The target is a bacterial pyridoxamine 5'-phosphate oxidase N-terminal domain-containing protein.

Target sequence: MDKEIQNKTSRLINETRVMTLAVSDKDIPWSSPVYFVFNDNGFYFFSNENSRHIQYAKDQKNISASIFQDADRMDEIFGFQMSGKLEKVSKKTRYLVIVKKYVAKFNFLEKIFGPQIVKNKRFFLEKFKSQLYCFHPDKIFLSDNSKATGKRSQINLNNIT

Starting minibinder sequence: MDVDEQDLLAALVALGDRGGIKNPAEFRQFIMDAVDKLARGEKTPEQVLDDFFDYAERQARRQ

All structures and effects on binding here are computed predictions, not laboratory measurements.

## Trial 1: A39→V/L49→D

Binder A39, in helix 2, grazes target L96, while L49, in helix 3, rests against target K121 and F124. The pair is predicted to destabilize the complex severely, so the starting sequence remains the working design. No reliable binding geometry emerges. A charge in place of leucine's nonpolar contact is plausibly costly, though valine may share the blame.

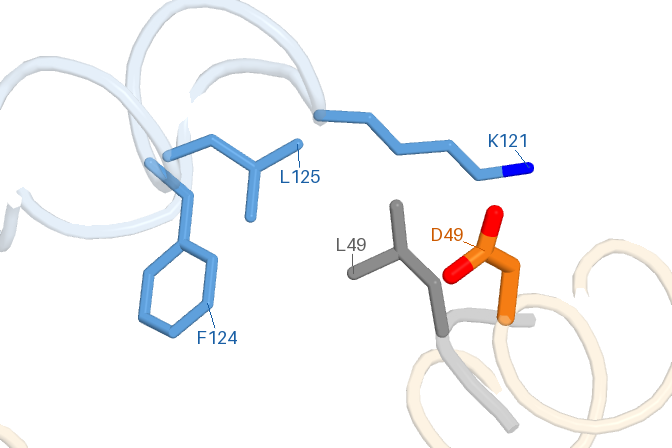
L49→D, overlaid on the earlier pose, with the old side chain gray, the new one orange, and target K121, F124 and L125 blue. Only one of the repeated predictions is pictured each time, with dashes for its possible hydrogen bonds; some don't hold up in repeat predictions, and the text doesn't count them.

## Trial 2: L8→F/A39→Y

Binder L8, in helix 1, only brushes target L125, as A39 does target L96. The predicted effect is strongly negative. The variant cannot be placed with confidence; one or both rings may be too bulky for these sites.

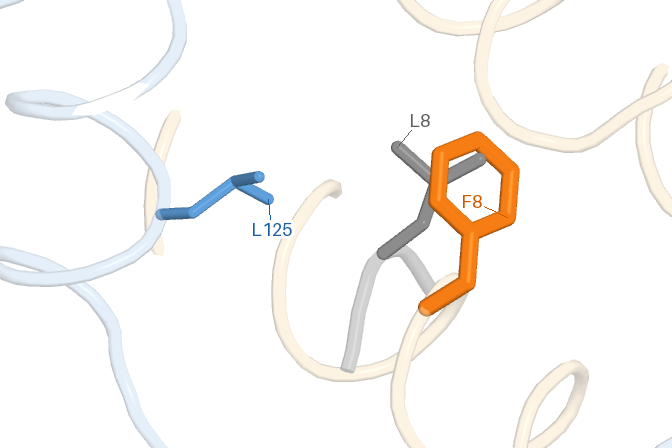
L8→F beside target L125, overlaid on the earlier pose.

## Trial 3: I21→H

I21, in the loop after the binder's first helix, lightly touches target L109, E110 and K111. Predicted binding is reduced, and isoleucine stays. H21 gains a backbone hydrogen bond with target K111, and binder A56 meets target V118, so the contacts do not explain the decline.

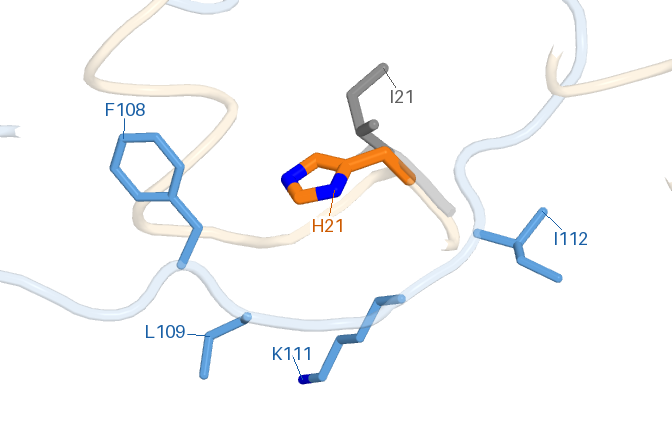
I21→H with target F108, L109, K111 and I112.

## Trial 4: D7→E/I21→A

Binder D7, in helix 1, has marginal contact with target L125 and Q131, and I21 skims the target's L109–K111 loop. The combination is predicted to be beneficial and becomes the working design.

E7 remains peripheral, but binder A21 and K22 both form backbone hydrogen bonds with target K111, and binder Y55 and Q59 reach target F113. Histidine at position 21 also bonded to K111, so that bond alone is insufficient. A small side chain may let the loop settle more easily, although neither mutation is tested alone.

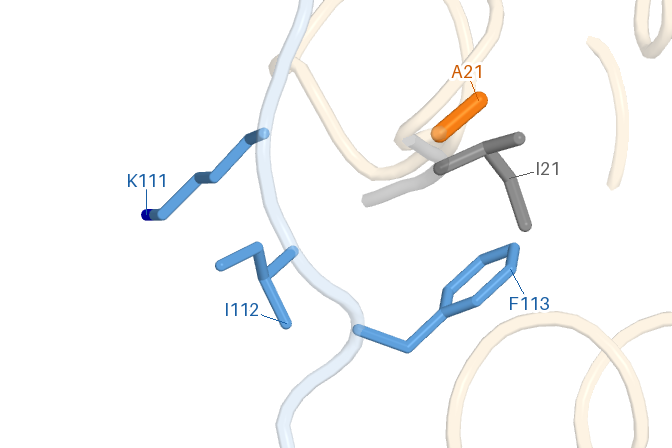
I21→A with target K111, I112 and F113.

## Trial 5: A39→W

The methyl group of binder A39 just reaches target L96. With tryptophan there, the design is expected to be a much weaker binder and is discarded. Its placement on the target is uncertain. This single mutation suggests that position 39 has little room, consistent with the valine and tyrosine variants.

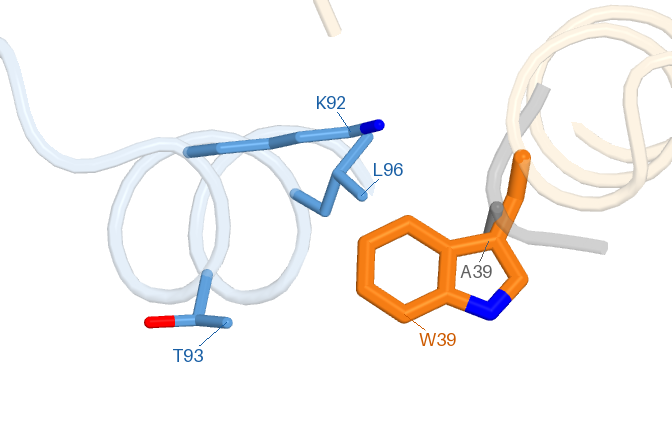
A39→W with target K92, T93 and L96.

## Trial 6: L9→F/K22→L

Binder L9, in helix 1, lies against target Y95 and V99, and loop residue K22 bonds to the backbone of target K111. Predicted binding is sharply reduced. F9 trades Y95 for target L96, L22 makes no lasting contact, and binder A21 loses its bond to K111. Either a poorly fitting ring or a loosened loop could be responsible.

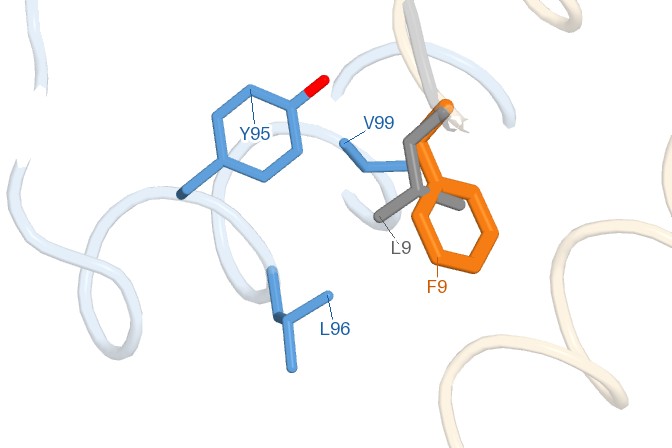
L9→F with target Y95, L96 and V99.

## Trial 7: E7→A/A11→K

In binder helix 1, E7 grazes target L125 and K129, and A11 nestles against target F124 and F128. These mutations are predicted to be highly deleterious.

A7 has no steady partner. K11 keeps both phenylalanine contacts and adds hydrogen bonds to the target backbone at L125 and F128, but binder Q6 loses target S90 and binder A14 loses F128. Fitting a long, charged side chain here may displace the helix, though the loss of E7 could also matter.

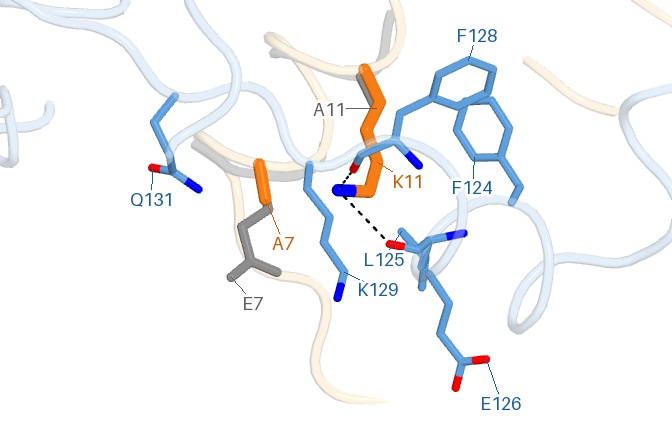
E7→A/A11→K with target F124, L125, F128 and K129.

## Trial 8: L15→F

Binder L15, in helix 1, sits among target F113, F124 and F128. The mutation is predicted to stabilize the complex and is carried forward. F15 contacts target Q116, F124 and F128. An aromatic ring probably suits this phenylalanine-rich patch well enough to offset the binder loop's loss of both backbone bonds to target K111.

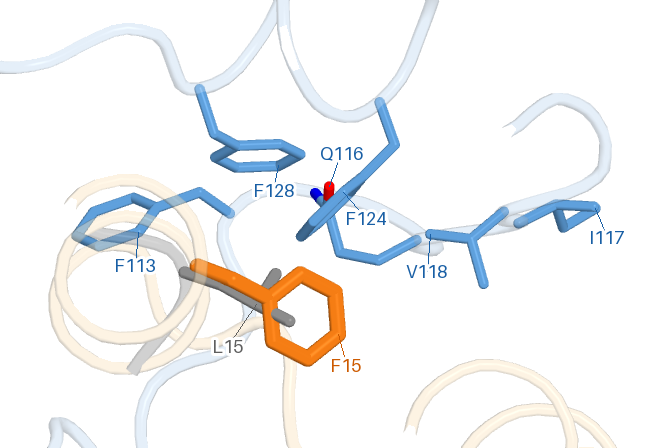
L15→F with target F113, Q116, F124 and F128.

## Trial 9: M1→E

M1, at the binder's N-terminus, leans on target K121. The predicted effect is negative. E1 finds no stable partner despite the positive charge nearby, perhaps because glutamate on a mobile terminus stays in water, whereas methionine can lie along the lysine's hydrocarbon stem.

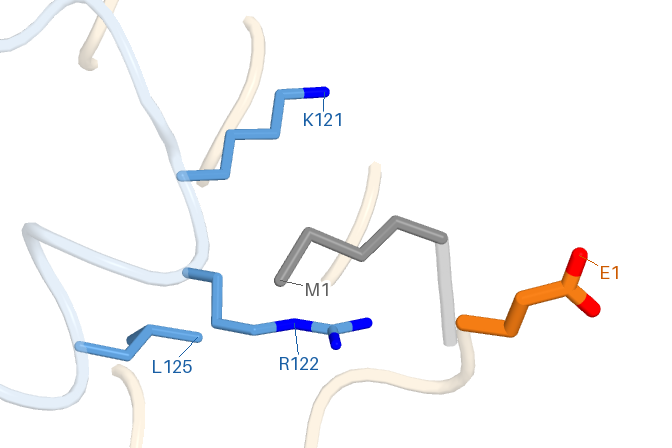
M1→E with target K121, R122 and L125.

## Trial 10: M1→D

The working design still has M1 against target K121. Aspartate here is predicted to be deleterious. D1 makes no persistent contact, and binder E5 loses its packing against target K92. Both acidic variants suggest that nonpolar contact is worth more here than opposite charge.

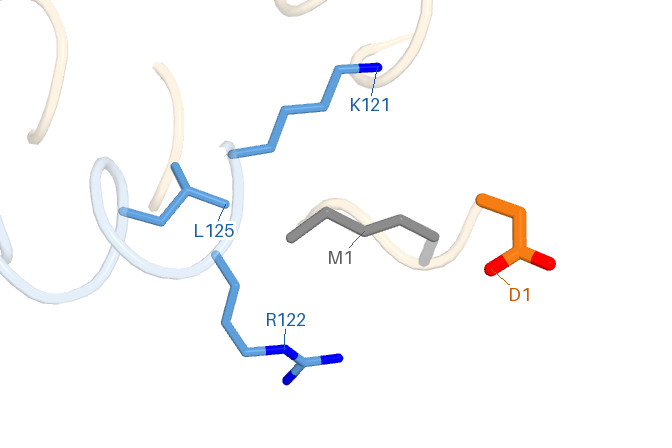
M1→D with target K121, R122 and L125.

## Trial 11: D17→R

Binder D17, late in helix 1, hydrogen-bonds to target Y102 and touches both it and F108. Predicted binding is improved, and R17 joins the working design.

Arginine lies against target Y102, F106 and F108 and hydrogen-bonds to the backbone of target N107. Binder A21 also regains its bond to target K111. Arginine's length and flat, cationic tip likely suit this aromatic cluster.

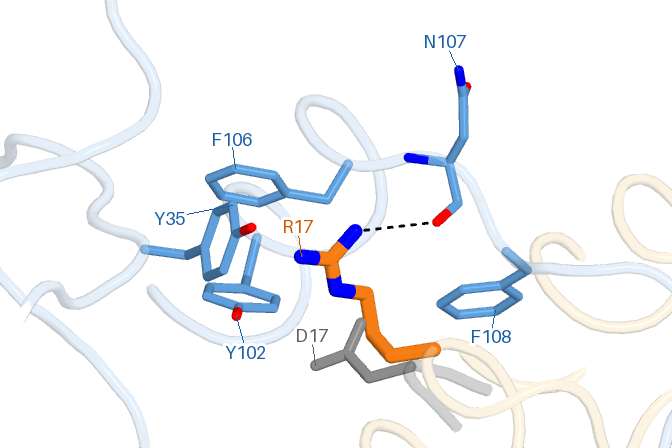
D17→R with target Y102, F106, N107 and F108.

## Trial 12: L8→P/D50→N

Binder L8 makes glancing contact with target L125, and D50, in helix 3, forms a salt bridge with target K121. Together the mutations are predicted to destabilize the complex greatly, leaving no trustworthy bound arrangement. Proline probably disrupts helix 1, and asparagine cannot form the salt bridge, but the two effects are not separated.

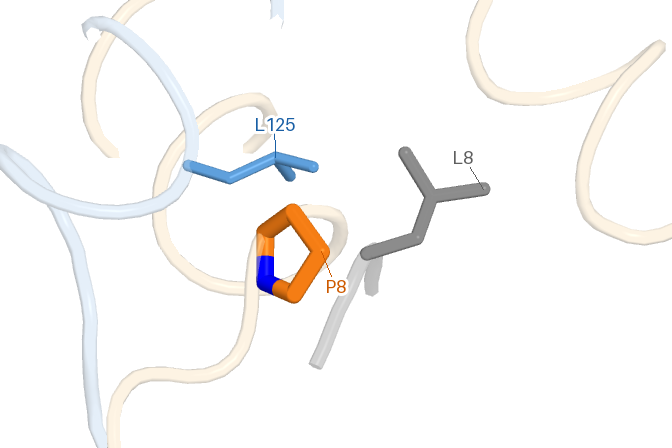
L8→P near target L125, overlaid on the earlier pose.

## Trial 13: L12→I/A14→M

In binder helix 1, L12 contacts target F124 and A14 contacts target F128. The pair is predicted to be roughly neutral and is not kept. I12 retains F124, while M14 adds target F46 and Y102. Binder V13 loses F46, however, so packing may simply be redistributed.

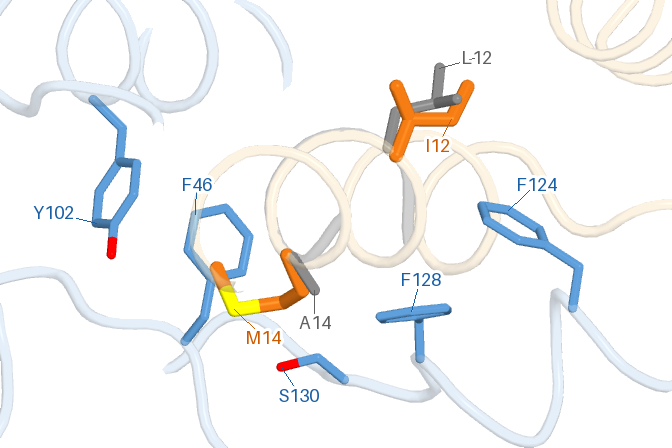
L12→I/A14→M with target F46, Y102, F124 and F128.

## Trial 14: L9→W

Binder L9 fits against Y95 and V99 on a target helix. The variant is expected to be a far weaker binder. W9 keeps both partners and adds target L96, yet binder R17 loses target F106 and N107, and binder A21 loses target K111. As may happen with phenylalanine, extra bulk here seems to disturb distant contacts.

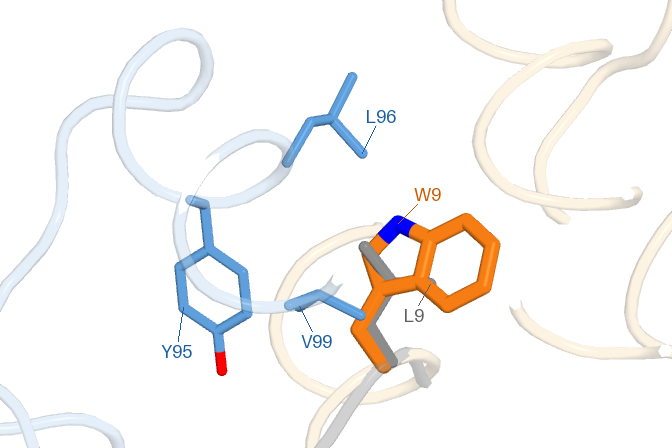
L9→W with target Y95, L96 and V99.

## Trial 15: R17→N

Binder R17 spans target Y102, F106 and F108 and bonds to the N107 backbone. With asparagine, predicted binding is reduced, so arginine stays. N17 hydrogen-bonds to Y102 and touches F108, much as aspartate did. Removing the negative charge thus appears insufficient; arginine's reach or positive charge probably matters.

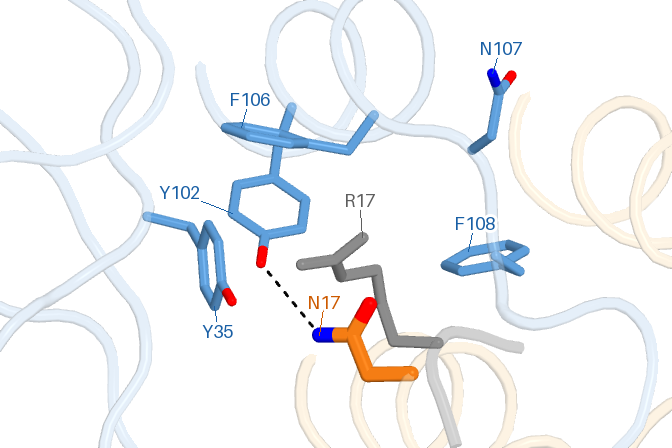
R17→N with target Y102, F106, N107 and F108.

## Trial 16: Q6→M/A14→I

In binder helix 1, Q6 bonds to the backbone of target V89 and touches target Y95, while A14 meets target F128. Predicted binding is essentially unchanged, and the working design stands. M6 lies against target S90 and Y95, bonding to Y95 through its own backbone, and I14 adds target S130. These gains may merely balance the lost V89 bond.

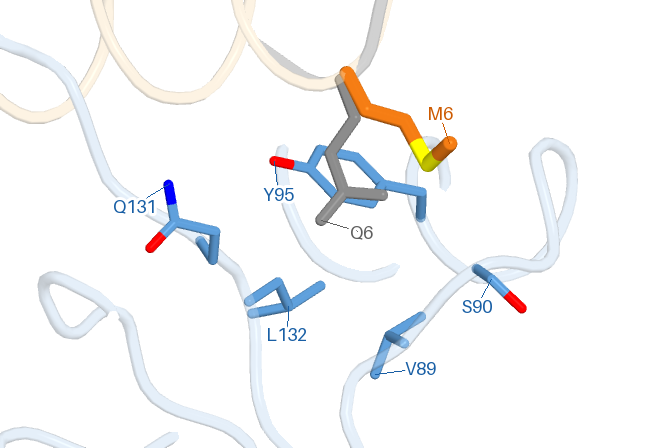
Q6→M with target V89, S90 and Y95.

## The resulting design

The best design carries D7→E/L15→F/D17→R/I21→A and is expected to be a much stronger binder than the starting sequence.

Final sequence: MDVDEQELLAALVAFGRRGGAKNPAEFRQFIMDAVDKLARGEKTPEQVLDDFFDYAERQARRQ

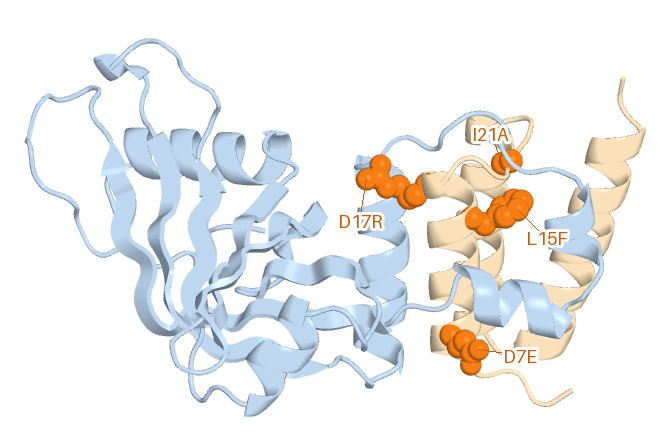
The final complex, with the target pale blue, the binder pale orange and the mutated side chains as orange spheres.

## What the predictions favor

The predictions favor a largely nonpolar helix 1, with phenylalanine at binder position 15 against target F124 and F128, and arginine at 17 across target Y102, F106 and F108. On the binder, leucine is preferred at 9 and methionine at 1. Alanine appears suitable at 11 and 21, and position 14 accepts larger nonpolar residues, though that evidence comes from paired mutations.

The binder's loop pairs with the target backbone at K111–F113. In helix 2, F27, R28 and I31 cover target F108, and in helix 3, L49, F52 and F53 cover target F124. Binder D36 and D50 form salt bridges with target K100 and K121, respectively. None of these helix 2 and 3 contacts is tested individually.

The predictions disfavor bulk at binder positions 9 and 39, acids at 1, histidine at 21 and short polar residues at 17. Less certainly, they argue against charge at 11 or 49 and proline in helix 1. Added local contacts do not guarantee better predicted binding, so each mutation is best judged across the whole interface.